Side-chain requirements of a minibinder against a DUF2845 domain

The target, a DUF2845 domain-containing protein from Gammaproteobacteria, poses a problem of mixed chemistry. Its site sets exposed strands, bearing methionine, leucine and tyrosine, among charged and hydroxyl-bearing side chains. A partner must cover nonpolar surface while compensating any polar groups that it takes out of water.

Target sequence: MQRIALSLTLLALATSAQASTLRCEKGIASTGDRTTEVASKCGEPIARDMLGYTLDAHGNNEFLVEERVYGPRNGMNYYLRFEGGRLKSVESKRGS

Starting design, a helical minibinder of 72 residues: SAKEVYIEKLEEFKKQHPEYADFAEFAIKQIRREDVDDDKEFRFTVKMIARYHGVPEDELEALLKSVEAAAQ

In silico complex, binder last:
Amino acid sequence: MQRIALSLTLLALATSAQASTLRCEKGIASTGDRTTEVASKCGEPIARDMLGYTLDAHGNNEFLVEERVYGPRNGMNYYLRFEGGRLKSVESKRGS
Amino acid sequence: SAKEVYIEKLEEFKKQHPEYADFAEFAIKQIRREDVDDDKEFRFTVKMIARYHGVPEDELEALLKSVEAAAQ
Repeated sequence: MQRIALSLTLLALATSAQASTLRCEKGIASTGDRTTEVASKCGEPIARDMLGYTLDAHGNNEFLVEERVYGPRNGMNYYLRFEGGRLKSVESKRGS
Repeated sequence: SAKEVYIEKLEEFKKQHPEYADFAEFAIKQIRREDVDDDKEFRFTVKMIARYHGVPEDELEALLKSVEAAAQ
């Protein structure tokens, strides 16, 4: 008498969606946009934090890294990473 | 302009506080990158970078007051 137990391990992948654009009321924020361009399209962020610096090939600080958070919109927050004042990435996460 | 006043006072701060030269240099670099002469944005940027670099609040406040005084 043998029971075959098929264990379905539910892998809860906490996926963060990463994109190069964010659709805003007054336009599309795109990779390469300056902080002022994003503000004109998307308005004021709900938070701004300095994350640090990028490093050059010699390991020295190069570009200031700022994160600006937009939302909530339909339960989502959008984390915009700026390097040297230019948008590098948009990450969406379910907010609370 | 607000940009020129901030850069001037950051250069003076760098001379007075060589232990925070990295703060002053990166703050100047960031202000020079701004395409809009916006005093409120420069003030926020200086505060943000200073706090990241661990500049004491009393020294940061003195710097910001010197900018205000130079602007009238």

All structures and outcomes here are computed, and none has been confirmed by experiment. Mutations always refer to the binder, and each round is compared with the current lead, initially the starting design.

1. The first round combines F44Q and Y52H in helix 3, where F44 rests against target R48 and Y52 covers target M50, G52 and Y53. The variant ranks worse and is set aside. It has no reliable docking position. Both replacements are smaller and more polar, so lost nonpolar coverage is plausible, but their effects cannot be separated.

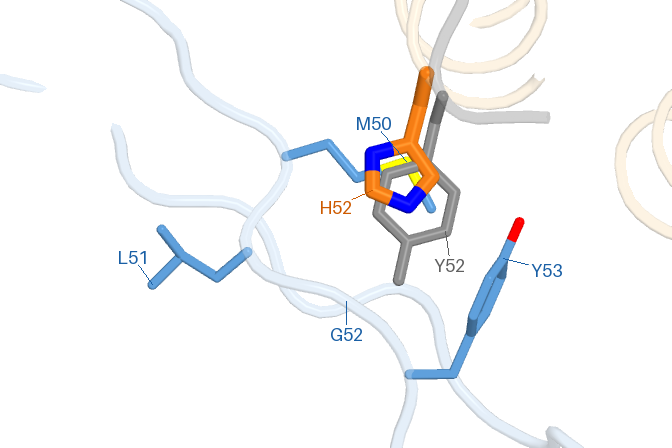
Y52H beside target M50, L51, G52 and Y53, with the old side chain gray, the new one orange and target residues blue. In every panel, a dashed line is a polar contact in that particular model; only those that persist from model to model count as bonds in the text.

2. R33N, in helix 2, replaces an arginine lying against target F63 and G84, while F44S removes the ring at target R48. The modelled interface improves, and this becomes the current lead. N33 makes a backbone hydrogen bond with target R34, and S44 hydrogen-bonds to target R48. Binder D35 and V36 also settle against target T36, and binder K29 bonds to the backbone of target E62. Small polar residues may suit these arginine-bearing surfaces, though neither mutation can be credited alone.

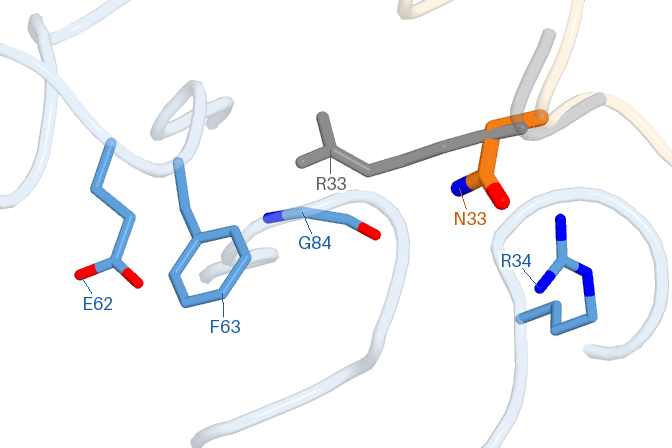
R33N with target R34, E62, F63 and G84.

3. V36A trims a loop valine that touches target T36. The mutation is predicted to be neutral and is not retained. A36 has no persistent contact, and binder D35 also stops packing against that threonine, suggesting that this packing contributes little.

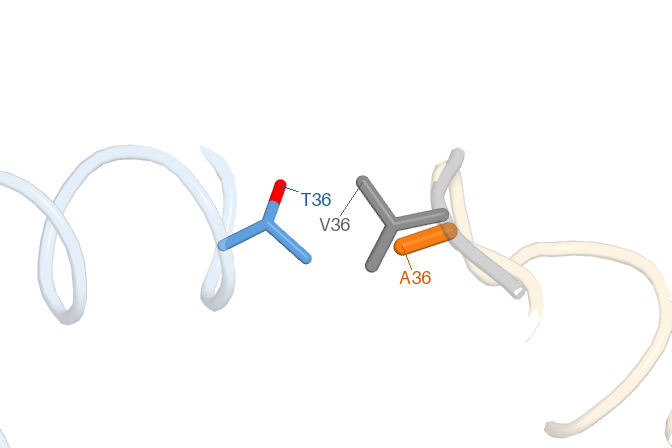
V36A next to target T36.

4. Y52S substitutes serine for the tyrosine spread across target M50, G52 and Y53. The modelled interaction gets much weaker, so the tyrosine stays. No convincing bound arrangement emerges. Glycine leaves an open patch on a strand that a ring can cover, and serine is presumably too short to do so.

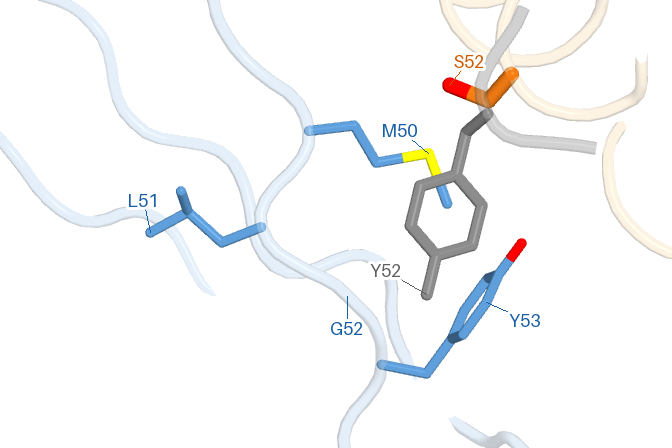
Y52S with target M50, L51, G52 and Y53.

5. V36Y enlarges the loop residue at target T36, and T45K replaces a helix 3 threonine hydrogen-bonded to target R48. Ranking far worse, the pair is discarded. The binder's placement becomes uncertain. Lysine could repel the arginine, or tyrosine could crowd the loop contact.

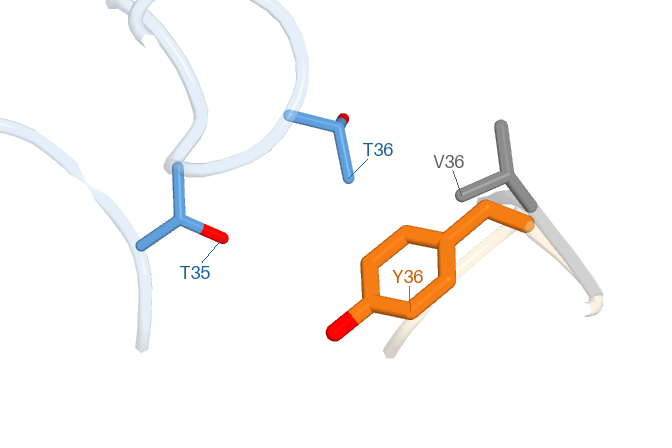
V36Y near target T35 and T36, with the variant laid onto the earlier design's pose.

6. I49Y alters the helix 3 isoleucine seated against target M50 and L64. This variant is expected to be a much weaker binder and is dropped. It cannot be placed with confidence, perhaps because a long ring with a polar tip fits poorly where a compact aliphatic group meets two nonpolar neighbours.

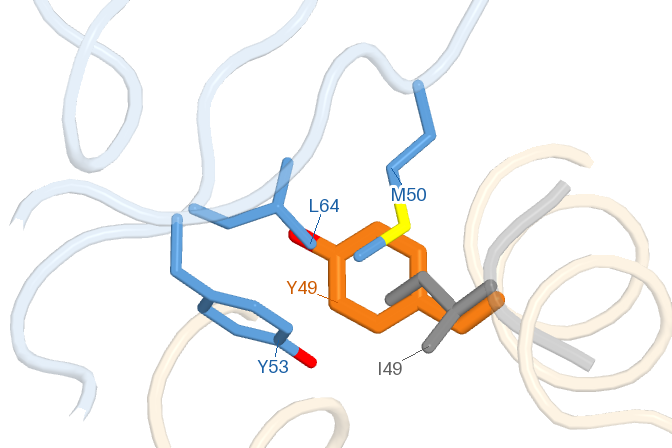
I49Y among target M50, Y53 and L64.

7. F26H changes a helix 2 ring touching target Y53 and N61, and H53L replaces the helix 3 histidine that both contacts and hydrogen-bonds to target Y53. The modelled interface deteriorates, and neither is kept. H26 still meets that tyrosine, but L53 only grazes it, and binder Y52 trades it for target L51. The missing hydrogen bond is a plausible cause, though F26H may contribute.

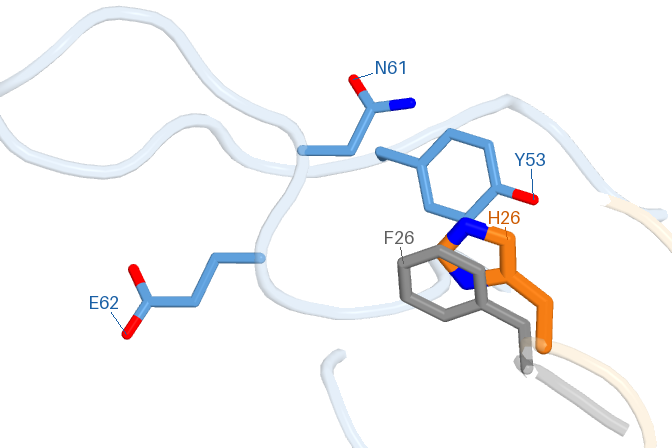
F26H with target Y53, N61 and E62.

8. Y52I puts a branched aliphatic residue in place of the ring over target M50, G52 and Y53. It is predicted to be strongly deleterious and is rejected. Again no dependable binding mode appears. Taken with the serine variant, this suggests that the position needs a broad, flat side chain, with hydrophobicity alone being insufficient.

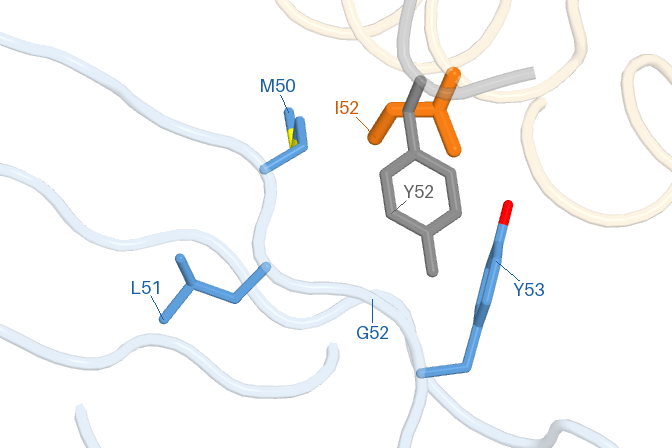
Y52I with target M50, L51, G52 and Y53.

9. N33Y exchanges the asparagine that makes a backbone hydrogen bond with target R34. The design ranks worse, leaving the current lead in place. Y33 reaches target G84 and R86 and hydrogen-bonds to the latter, but binder D35 loses its bond and packing with target T36. A long residue here, like the original arginine, may hold the adjoining loop away from the target.

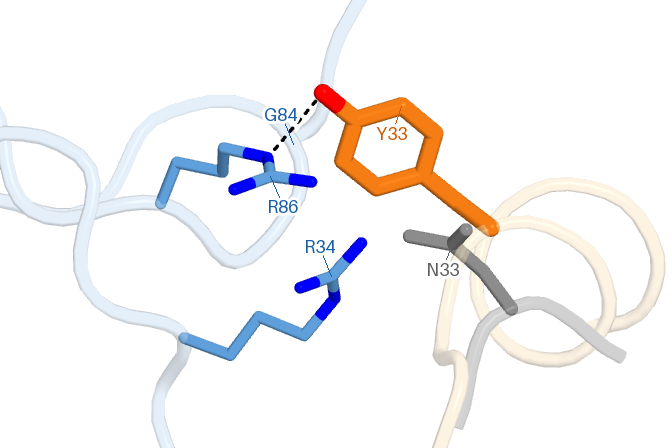
N33Y with target R34, G84 and R86.

10. F26P places proline in helix 2, where phenylalanine leans on target Y53 and N61. The modelled interaction gets much stronger, and the variant becomes the current lead. P26 makes only glancing contact with target Y53 and L64, binder Y52 shifts from target Y53 to L51, and binder K29 loses its bond to target E62. These contacts do not explain the gain. Relief of crowding or a change in the helix backbone might.

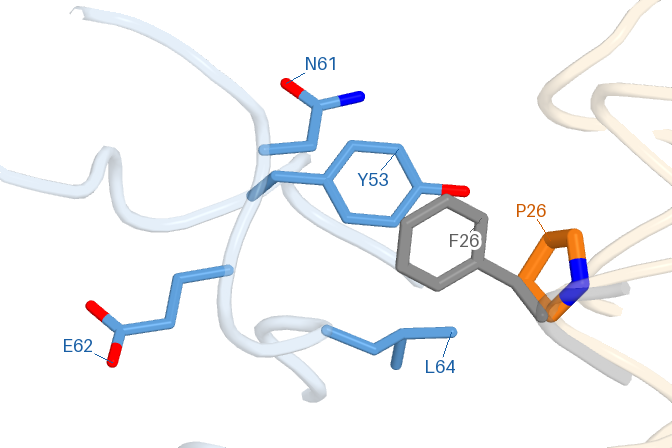
F26P with target Y53, N61, E62 and L64.

11. E41V and T45I lie in helix 3, where E41 forms salt bridges with target R48 and R68, and T45 hydrogen-bonds to target R48. Together they rank far worse and are abandoned. The binder shifts position, bringing V41 onto target T36 and helix 2 against target E62 and G84. I45 finds no lasting partner, and binder S44 and D35 lose their hydrogen bonds. Nonpolar replacements probably remove an anchor at the arginines.

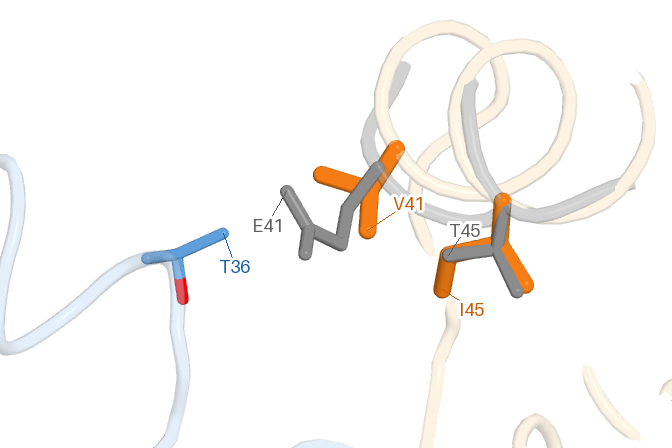
E41V and T45I with target T36, the old binder laid onto the new pose.

12. Y52F removes the hydroxyl from the ring now covering target M50, L51 and G52, while H53N shortens the residue bonded to target Y53. The pair is predicted to be deleterious and is not adopted. F52 preserves the same packing, whereas N53 makes no consistent contact. This points toward the loss of histidine, although a role for the hydroxyl is not excluded.

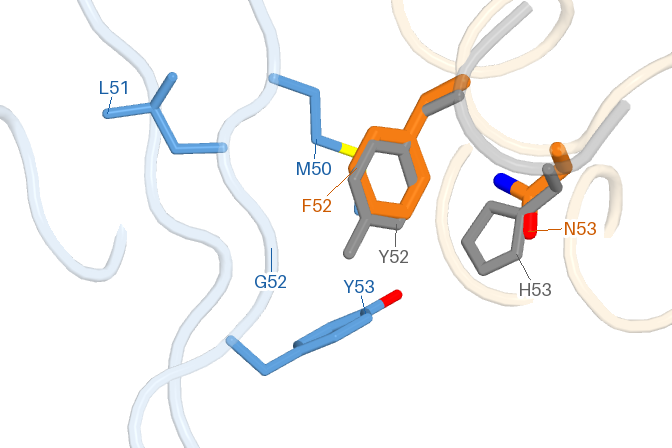
Y52F and H53N with target M50, L51, G52 and Y53.

13. E34L replaces a loop glutamate that brushes target R34, T35 and T36, and E41A removes the carboxylate paired with target R48 and R68. The modelled interface deteriorates sharply, so both glutamates remain. L34 skims the threonines, and A41 scarcely reaches target R48. The lost salt bridges are the likelier cause, consistent with round 11, though neither round isolates position 41.

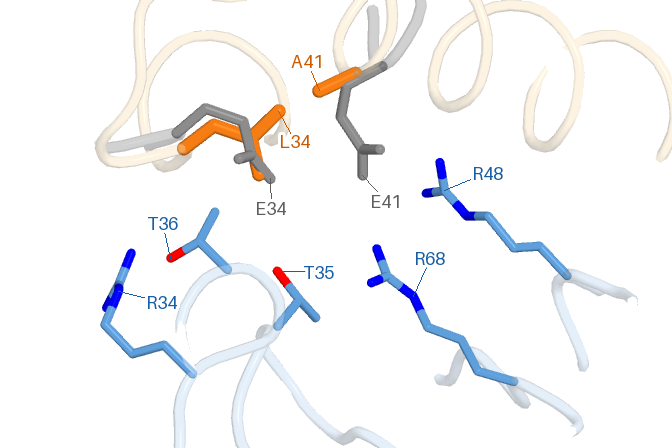
E41A and E34L with target R34, T35, T36, R48 and R68.

14. E34H changes the same loosely engaged glutamate, together with V36A at the valine against target T36. A stronger binder is expected, and both mutations enter the current lead. H34 now rests on target T36, A36 touches it only lightly, and binder Y52 loses contact with target L51. Since V36A alone appears neutral on an earlier lead, histidine probably supplies the gain by covering the threonine with its ring.

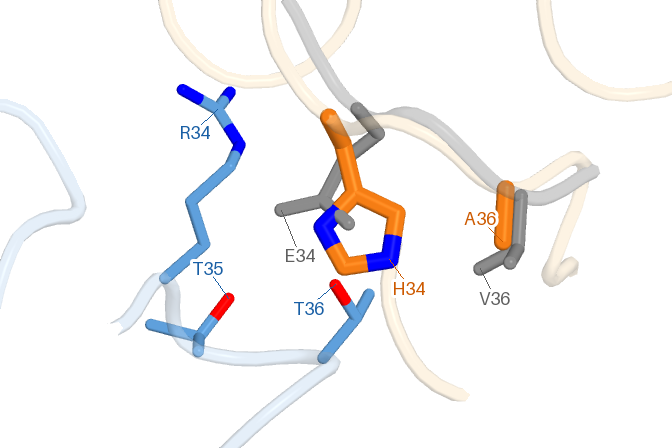
E34H and V36A with target R34, T35 and T36.

15. P26A replaces the proline, which in the current lead lies against target Y53, and T45I removes the hydroxyl bonded to target R48. The result ranks worse and is not carried forward. A26 keeps the tyrosine contact, but I45 hardly meets target R48, and binder E41 and S44 lose hydrogen bonds to that arginine. Binder Q30 also gives up its bond to target E66. Disruption around the arginine seems likely to matter, but proline's backbone constraint may also count.

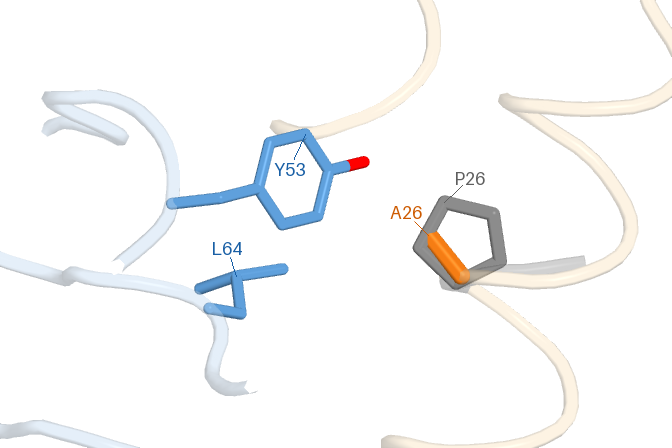
P26A with target Y53 and L64.

16. Q30E puts a charge on the helix 2 glutamine hydrogen-bonded to target E66. The modelled interaction is essentially unchanged, and glutamine is retained. E30 lies against target L64 instead, while binder E41 comes near the like-charged target E44. The glutamine's hydrogen bond appears dispensable, or is offset by the new packing.

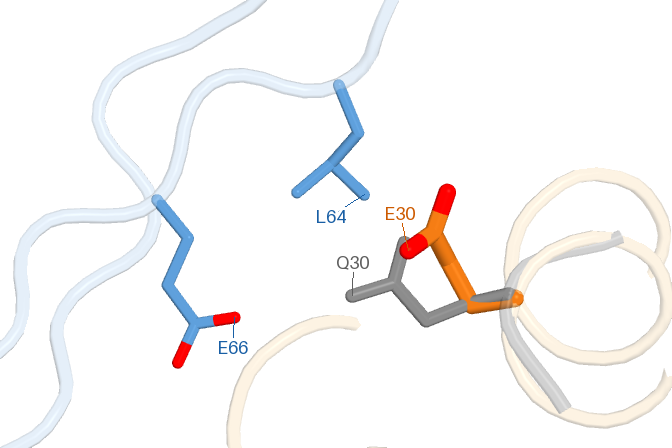
Q30E with target L64 and E66.

The best design overall comes from round 14 and carries F26P, R33N, E34H, V36A and F44S. It ranks far better than the start, and its interface is predicted with confidence.

Final design: SAKEVYIEKLEEFKKQHPEYADFAEPAIKQIRNHDADDDKEFRSTVKMIARYHGVPEDELEALLKSVEAAAQ

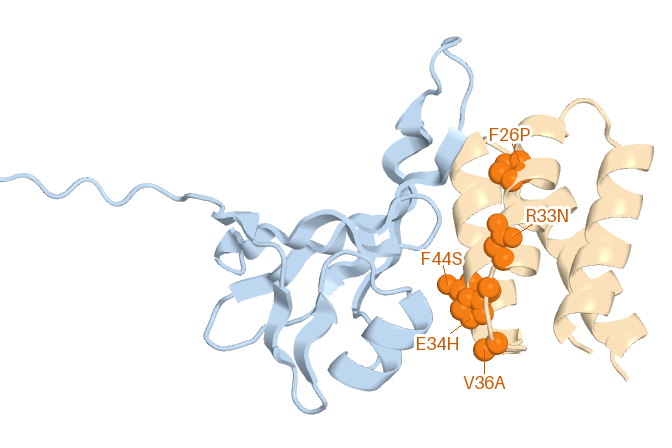
The final complex, with the target pale blue, the binder pale orange and side chains that differ from the start as orange spheres.

The predictions favor a binder whose third helix matches both chemistries of this target. The nonpolar strand surface calls for a broad aromatic ring at binder position 52, over target M50 and G52, and a compact aliphatic residue at 49, against target M50 and L64. Binder M48 adds packing, although it is never varied. Histidine at 53 appears to suit target Y53. Target R48 and R68 seem to want a carboxylate at binder position 41, with small hydroxyl-bearing residues at 44 and 45 bonding to the first of these arginines.

Elsewhere on the binder, the predictions favor proline over phenylalanine at 26, a short polar residue at 33 and probably histidine at 34, with D35 engaging target R34 and T36. Positions 30 and 36 tolerate the conservative changes tried. The predictions disfavor serine or isoleucine at 52 and tyrosine at 33 or 49. On the less certain evidence of paired mutations, they also argue against removing H53 or placing nonpolar or positive side chains opposite the target's R48 and R68.